Interviewer: We start from a 93-residue helical minibinder against the CRISPR-associated endoribonuclease Cas2 from Thermoactinomycetaceae.

The target sequence is: MFVIGVYDVHTDRVTQIKKIFQKYLFRVQRSTFEGNLSKHQLEKLQHDLQQILHPKYDQVRLYITADENDLHTEVLGYKNEQDFDPFIF

The starting design is: MREIIEKLLDKLEELLIEMVKEAKNGKTEEIQKAFDEVLDKLSPYISNILLSEGFVIFVYFRYKAQRPNSDVEKVIKLAKKAMDKFKKIVLSQ

Predicted starting complex, target first:
């Protein structure tokens, strides 16, 4: 699975979140990481992030592609009520 | 102010399409930097969430364009569609 991860986290936790992402993915720019993960690696990444993220003040967005037409978004931490998806097929 | 935002959004689209055309040539790093610089200029006008979505569009379409059997014309059409949606969201703020 190709995964794009983006974080928006408080400065108190930013270093820890970056270290977690770096275990699984490659940094691009702008708090963004990318790479290919197995299902098990994706579950480990999500678990590790959830141990550190603050549920009210932090957010991580994961963009997950299983195949060419299947884009799934997972949001960890706080959720936004406005829904936009520029990738709609 | 709206005119400035529209010009920046058009530049993002131009760079995105340029990147899709160059993706298999392996010369997208400079285009990525230019795209990121335009996003920086846009940052005073939009939320951090929208800024990150703009950059995610670039990363996603680079991935699609770099797939071995990708159809460049199809990827360009999809990229334009994604940018049209992004522009509408930004301009509705």
């Amino acid at each position: 699975m190709f995964v794009i991860g983006v974080y928006d986290v408080h400065t108190d936790r930013v270093t820890q979140i970056k270290k977690i992402f770096q275990k699984y993915l490659f940094r691009v720019q702008r708090s963004t990481f990318e790479g290919n993960l197995s299902k098990h690696q994706l579950e480990k990444l999500q678990h590790d992030l959830q141990q550190i993220l603050h549920p009210k003040y932090d957010q991580v967005r994961l963009y997950i592609t299983a195949d060419e037409n299947d884009l799934h978004t997972e949001v960890l931490g706080y959720k936004n009520e406005q829904d936009f998806d520029p990738f709609i097929f | 102010m709206r005119e400035i935002i529209e010009k920046l959004l058009d530049k993002l689209e131009e760079l995105l399409i340029e990147m899709v055309k160059e993706a298999k040539n392996g010369k997208t790093e400079e285009i990525q930097k230019a795209f990121d610089e335009v996003l920086d200029k846009l940052s005073p006008y939009i939320s951090n969430i929208l800024l990150s979505e703009g950059f995610v569009i670039f990363v996603y379409f680079r991935y699609k364009a770099q797939r071995p059997n990708s159809d460049v014309e199809k990827v360009i059409k999809l990229a334009k569609k994604a940018m049209d949606k992004f522009k509408k969201i930004v301009l509705s703020q």

How does it sit?

Designer: Its third helix lies across the target's strands, where binder Phe55, Val56, Val59 and Tyr60 cover a surface including target Ile4, Val28 and Tyr63. That helix and the fourth also meet a target loop carrying Phe84, Pro86 and Phe87, while the second helix forms salt bridges to target Arg30. All these structures and binding effects, however plausible, are computed rather than measured.

Interviewer: Take that as our template, the best design so far. How does the N48R/Y63K mutant rank against it?

Designer: Far below, by prediction, with no reliable pose. Binder Asn48 has no steady contact, but binder Tyr63 rests against target Phe2. Lysine may replace that ring poorly, though either mutation could be responsible.

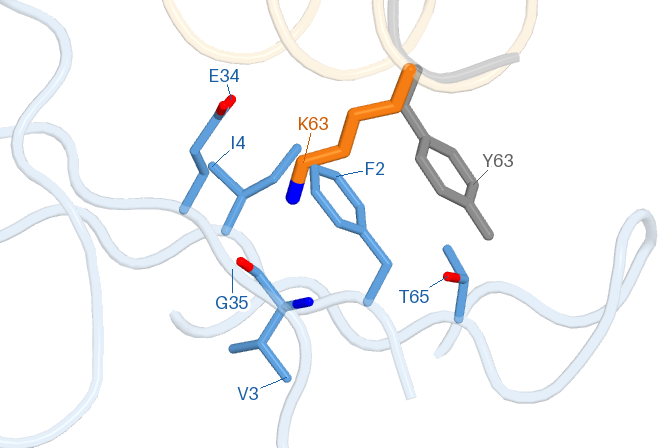
Y63K overlaid on the template's pose near target Phe2, Ile4 and Glu34, with the old side chain gray, the new one orange and target residues blue. These views use one predicted model apiece and draw its polar contacts as dashes; the discussion ignores those that don't recur across predictions.

Interviewer: If the template acquires K33E/F55L, which way does binding move?

Designer: Probably nowhere; the prediction stays flat. Binder Leu55 keeps the phenylalanine's contacts with target Val28, Gln29 and Thr32, giving up Arg30, so the ring seems dispensable. Binder Glu33 only grazes target Gln29. The template stays.

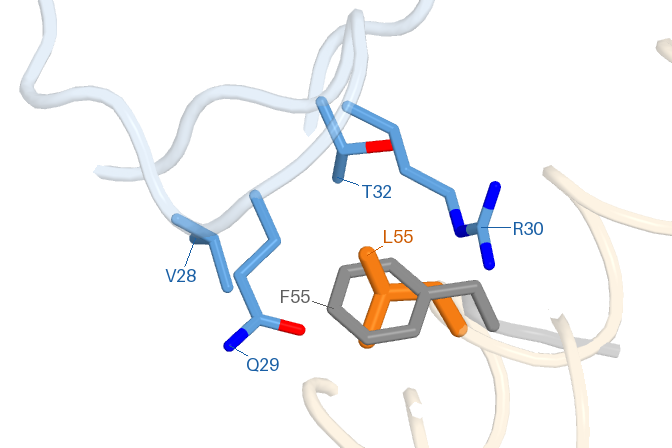
F55L beside target Val28, Gln29, Arg30 and Thr32.

Interviewer: Does E53Q/Y63Q tighten or loosen the modelled complex?

Designer: It loosens it. Binder Glu53 has a salt bridge to target Arg61 and a hydrogen bond to target Tyr63. Neutral glutamine loses both, bonding instead to the backbone of target Phe84. Binder Gln63 still touches target Phe2, but without an aromatic face. Either change could contribute.

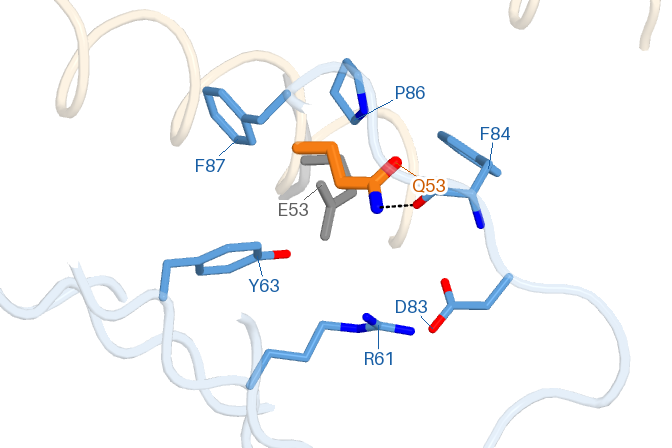
E53Q near target Arg61, Tyr63 and Phe84.

Interviewer: Is D36E/V59I/K64F/K85G a stronger or weaker binder?

Designer: Weaker, as predicted. In the binder, Glu36 loses the salt bridge to target Arg30, and Gly85 gives up the lysine's packing on target Pro86 and Ile88. Binder Ile59 adds target Phe2 and Val28, and binder Phe64 trades a backbone hydrogen bond for packing around target Glu68. The gains apparently fall short.

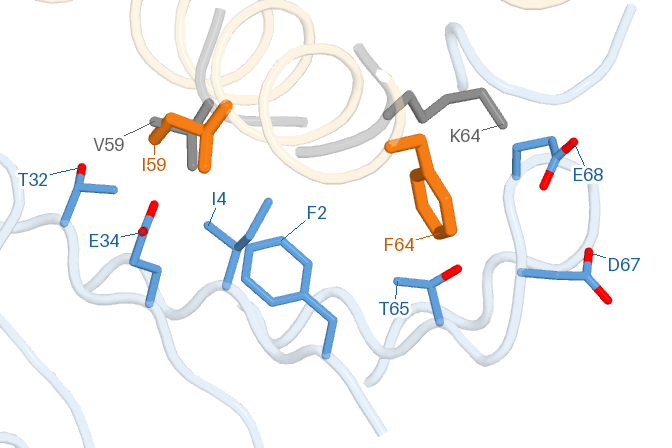
V59I and K64F with target Phe2, Ile4, Thr65 and Glu68.

Interviewer: Should L51F/S52N/F61Q/K85R be avoided?

Designer: Yes, predicted binding drops sharply, and no pose is dependable. Binder positions 51 and 52 contribute little contact beforehand, whereas binder Phe61 meets target Phe87 and binder Lys85 meets target Pro86. Replacing the ring with polar glutamine is one plausible cause.

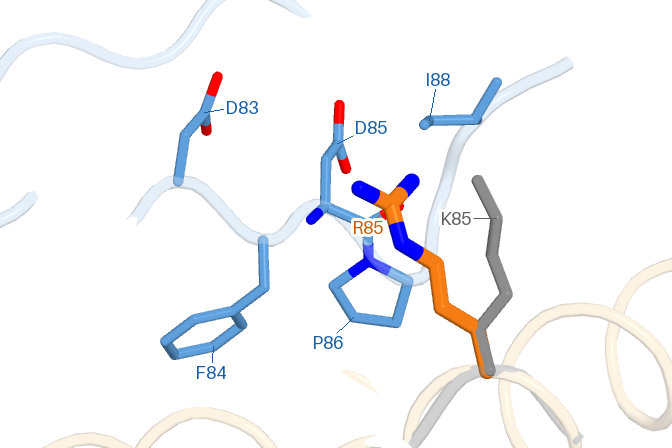
K85R overlaid on the template's pose near target Asp85, Pro86 and Ile88.

Interviewer: Where does Q32H/L50E/E53A/Y60M rank?

Designer: Far below the template in the model. In the binder, His32 has no steady contact, Glu50 loses the leucine's hold on target Phe84, Ala53 cannot make the glutamate's polar bonds, and Met60 swaps target Leu71 for Ile4. A charge probably suits that phenylalanine badly, but the blame cannot be divided.

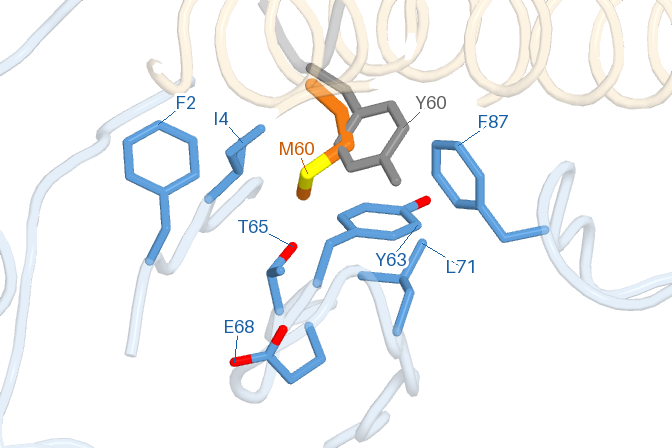
Y60M among target Ile4, Thr65, Leu71 and Phe87.

Interviewer: Which way would K33Y/Y63N move binding?

Designer: Steeply downward, most likely, and the model cannot place the binder with confidence. Binder Lys33 has no steady contact to lose. Each mutant with a polar replacement for binder Tyr63 has fared worse, suggesting target Phe2 prefers a ring, though none changes that position alone.

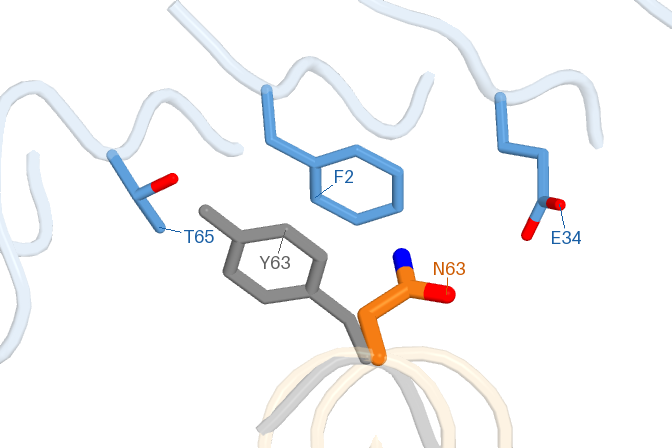
Y63N overlaid on the template's pose near target Phe2, Glu34 and Thr65.

Interviewer: What does E53G/V56M do to the modelled complex?

Designer: It loosens it greatly and changes the pose. Binder Val56 fits among target Ile4, Tyr63 and Phe87; methionine ends up against Gln22, Phe84 and Phe89 instead. It may be too long for the original site, while glycine at binder position 53 removes polar bonds and could weaken the helix.

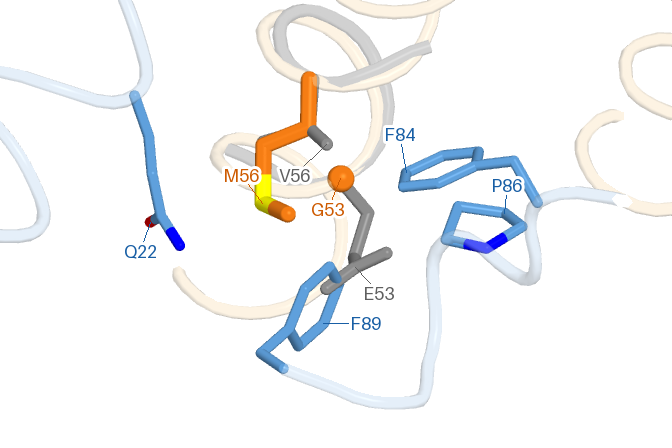
V56M and E53G near target Gln22, Phe84, Pro86 and Phe89, with the old binder overlaid on the new pose.

Interviewer: Is L50F stronger or weaker?

Designer: Stronger, by prediction, and it becomes the template. Both side chains at this third-helix position touch target Phe84, but phenylalanine presumably offers it a broader, aromatic surface. Here the credit belongs to a single mutation.

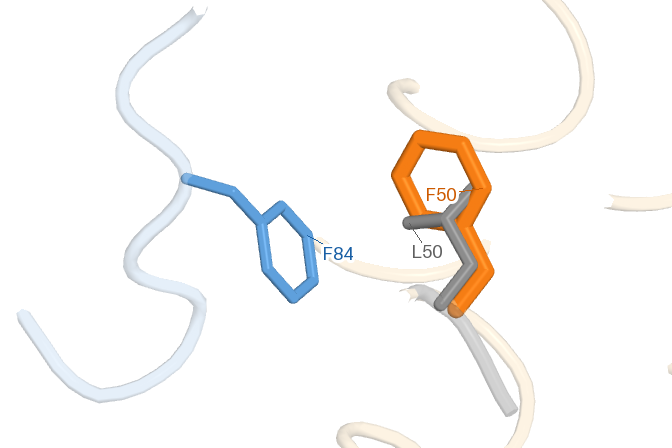
L50F beside target Phe84.

Interviewer: Should we avoid Y60F/Q93L?

Designer: Yes, modelled binding drops. Binder Phe60 retains target Thr65, Leu71 and Phe87 but loses Phe89, which the tyrosine reaches in this template. At the binder's end, Leu93 loses a faint touch on target Gln82. The hydroxyl may help, but these small changes don't clearly explain the result.

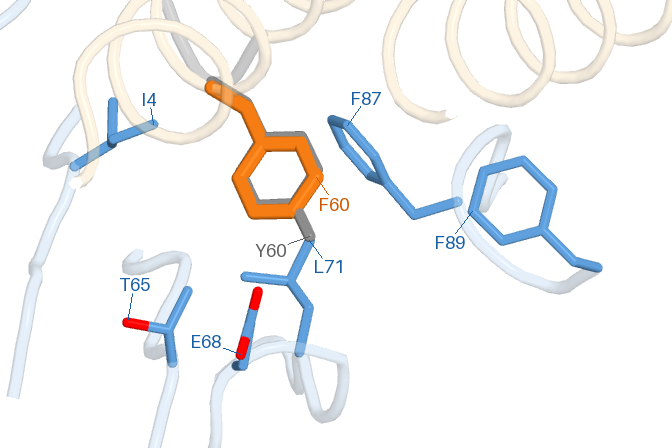
Y60F among target Thr65, Leu71, Phe87 and Phe89.

Interviewer: How does D36Q/I49Q/F55L/V59L rank?

Designer: Above the template in the predictions, so we carry all four forward. Binder Leu59 keeps target Ile4 and trades Glu34 for Val28, a more natural partner for a hydrophobic side chain. Binder Leu55 again holds target Val28, Gln29 and Thr32. Binder Gln36 leaves target Arg30 for Gln29, which also gains a hydrogen bond from binder Asp40, and binder Gln49 loses most of its contact with target Asn80. The gain belongs to the set.

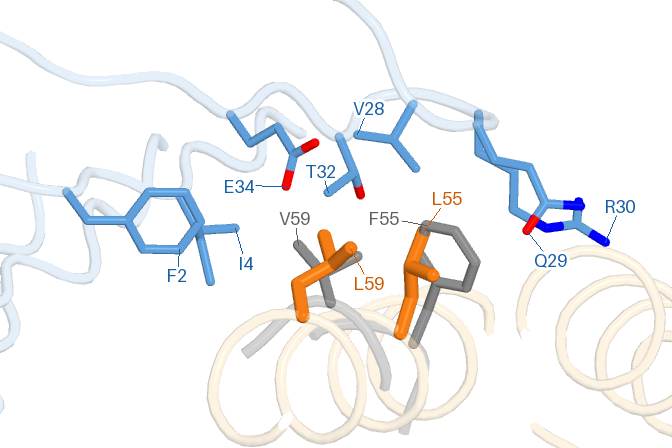
F55L and V59L with target Ile4, Val28, Gln29 and Thr32.

Interviewer: Suppose it acquires Q32E/L51I/L55A/K85E. Where does binding go?

Designer: Far downward, the model suggests, with no trustworthy pose. Binder Gln32 and Leu51 only brush the target. Alanine, however, removes most of binder Leu55's packing surface, and glutamate replaces binder Lys85, which bonds to the target backbone at Asp85 and Ile88. A negative charge beside that aspartate may also hurt.

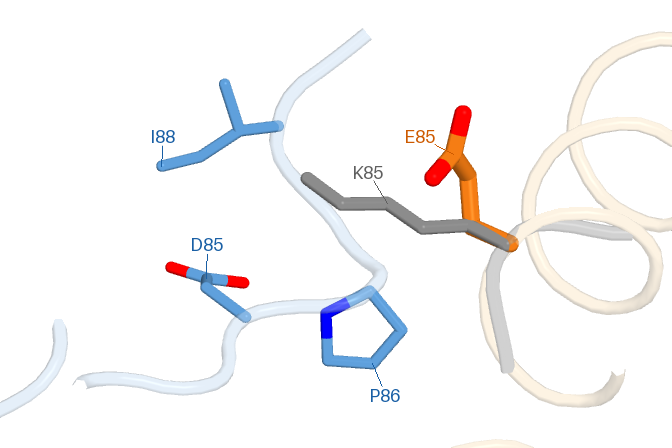
K85E overlaid on the template's pose near target Asp85, Pro86 and Ile88.

Interviewer: Does V56L/F61V/L78F/A82M tighten or loosen things?

Designer: It greatly loosens the modelled complex, leaving the pose uncertain. All four binder positions contact the target's terminal stretch: 56 and 61 at Phe87, 78 at Phe89, and 82 at Pro86. Enlarging three and shrinking the other may spoil that fit.

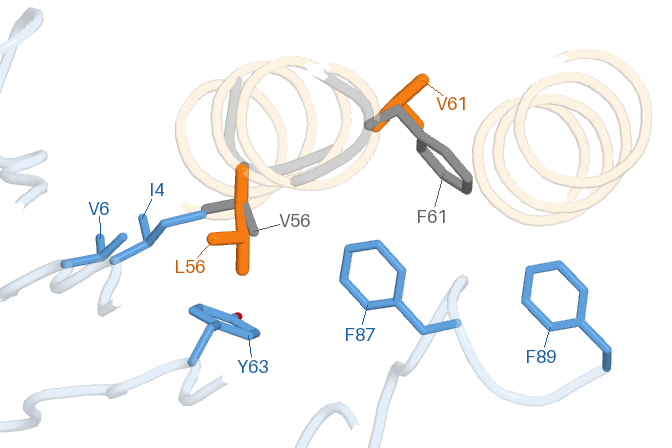
V56L and F61V overlaid on the template's pose near target Ile4, Tyr63 and Phe87.

Interviewer: Is M1S/S52D the stronger binder or the weaker?

Designer: The stronger, as computed, and our new template. Binder Asp52 keeps the serine's contact with target Val6 and adds a salt bridge to target Arg30. That arginine also gains a hydrogen bond from binder Asn48 while losing its bridge to binder Asp40. Binder position 1 has no steady contact either way, so the aspartate is the likelier cause.

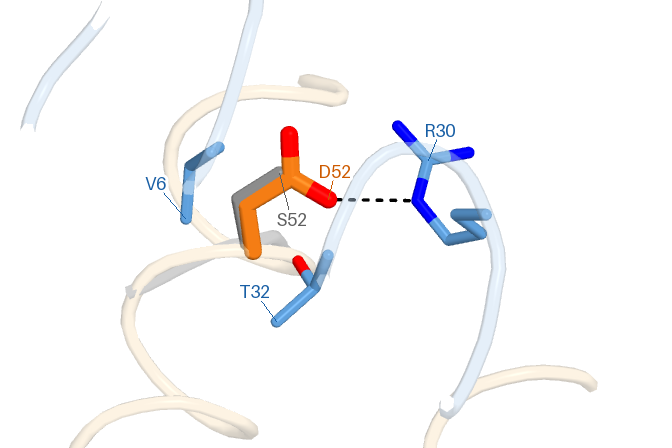
S52D with target Val6, Arg30 and Thr32.

Interviewer: Is V56I/F61M/R62K/A82G one to avoid?

Designer: Yes, predicted binding falls steeply, without a convincing pose. The changes look conservative, but they enlarge binder Val56, remove the ring facing target Phe87, alter the binder arginine paired with target Glu34, and put glycine in the fourth helix. Any of these could matter.

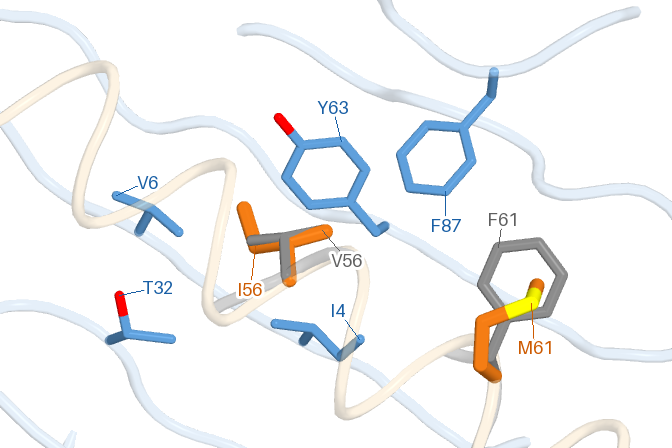
V56I and F61M overlaid on the template's pose near target Ile4, Tyr63 and Phe87.

Interviewer: Where does V56A rank?

Designer: Below the template, by prediction. Alanine keeps target Tyr63 but no longer reaches Ile4 or Phe87, and new polar contacts elsewhere don't compensate. This single mutation suggests valine's methyl groups fill useful space.

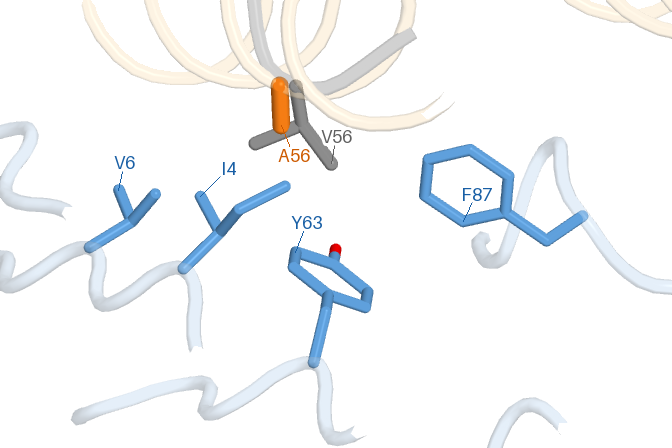
V56A among target Ile4, Val6, Tyr63 and Phe87.

Interviewer: And which direction with Q36S/V56W?

Designer: Sharply downward, most likely; the model finds no secure placement. Tryptophan probably overfills binder Val56's site, and serine may be too short for binder Gln36's hydrogen bond to the backbone of target Val28. Every larger residue at position 56 has fared badly, though always alongside other mutations.

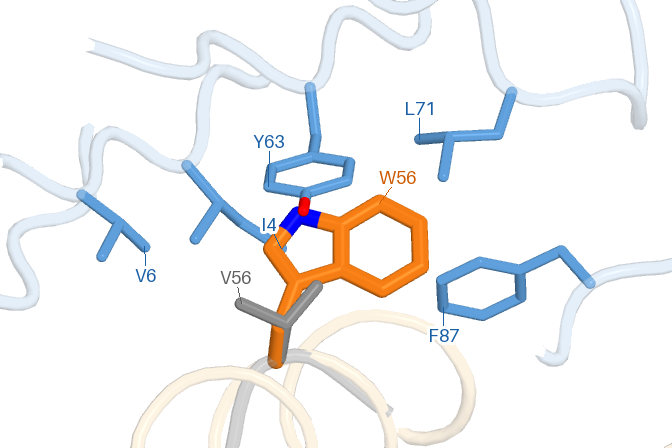
V56W overlaid on the template's pose near target Ile4, Tyr63 and Phe87.

Interviewer: Does E53F/L59M make the modelled complex tighter or looser?

Designer: Much looser, in a different pose. Binder Met59 lies on target Tyr24 and Leu25, away from the leucine's partners Ile4 and Val28. Binder Phe53 meets target Phe87, whereas the glutamate in this template only skims Phe84. These contacts don't reveal which mutation drives the move.

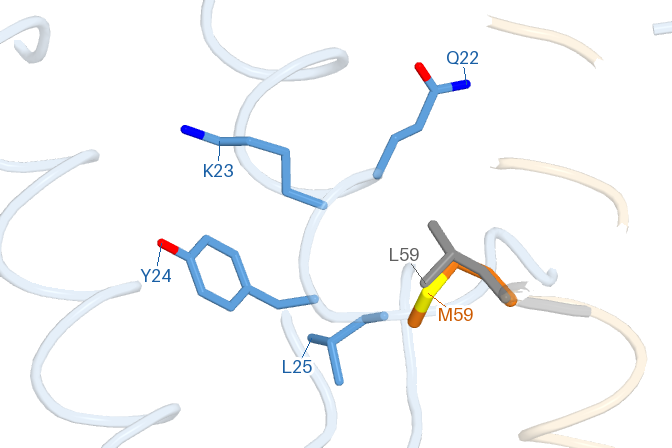
L59M near target Tyr24 and Leu25, with the old binder overlaid on the new pose.

Interviewer: Is L51F/F86Y stronger or weaker?

Designer: Neither; it is predicted to be about on par, so the template stays. Binder Phe51 adds target Gln29 to the leucine's contact with Arg30, but binder Asp52 loses its salt bridge, perhaps an even trade. Binder position 86 has no steady contact before or after.

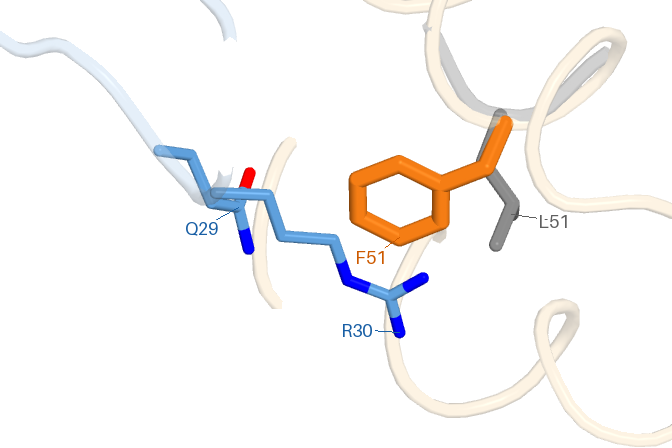
L51F beside target Gln29 and Arg30.

Interviewer: Which design comes out best overall?

Designer: The one carrying M1S/D36Q/I49Q/L50F/S52D/F55L/V59L. It has a confidently modelled interface and is predicted to bind far better than the start.

Its sequence is: SREIIEKLLDKLEELLIEMVKEAKNGKTEEIQKAFQEVLDKLSPYISNQFLDEGLVIFLYFRYKAQRPNSDVEKVIKLAKKAMDKFKKIVLSQ

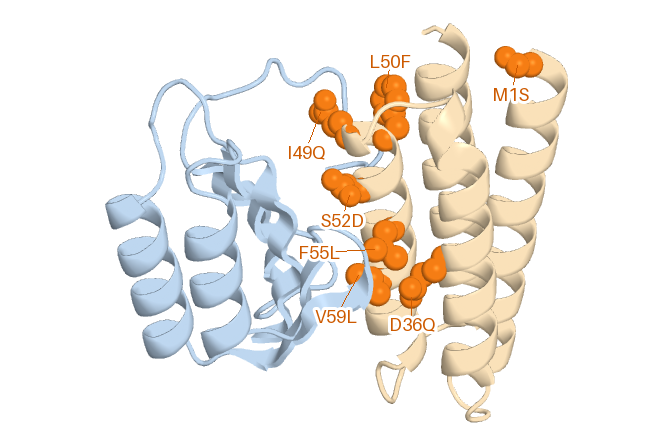
The whole final complex, with the target pale blue, the binder pale orange and side chains that differ from the start as orange spheres.

Interviewer: So what does this target want from a binder?

Designer: The predictions favor a closely fitted hydrophobic third helix. On the binder, that means valine at 56 against target Ile4, Tyr63 and Phe87, with leucines at 55 and 59 around target Val28. Aromatic residues suit the surrounding binder positions: Phe50 for target Phe84, Tyr60 and Phe61 for target Phe87, and Tyr63 for target Phe2.

At the polar edges, they favor binder Asp52 toward target Arg30, binder Gln36 and Asp40 toward target Gln29, binder Arg62 toward target Glu34, and binder Lys85 by the target backbone at Asp85.

They argue against resizing binder Val56, replacing the contacting rings with polar side chains, or removing binder Glu53, although its role is unclear. Only L50F and V56A appear as single mutations, so the other preferences are inferred from combinations.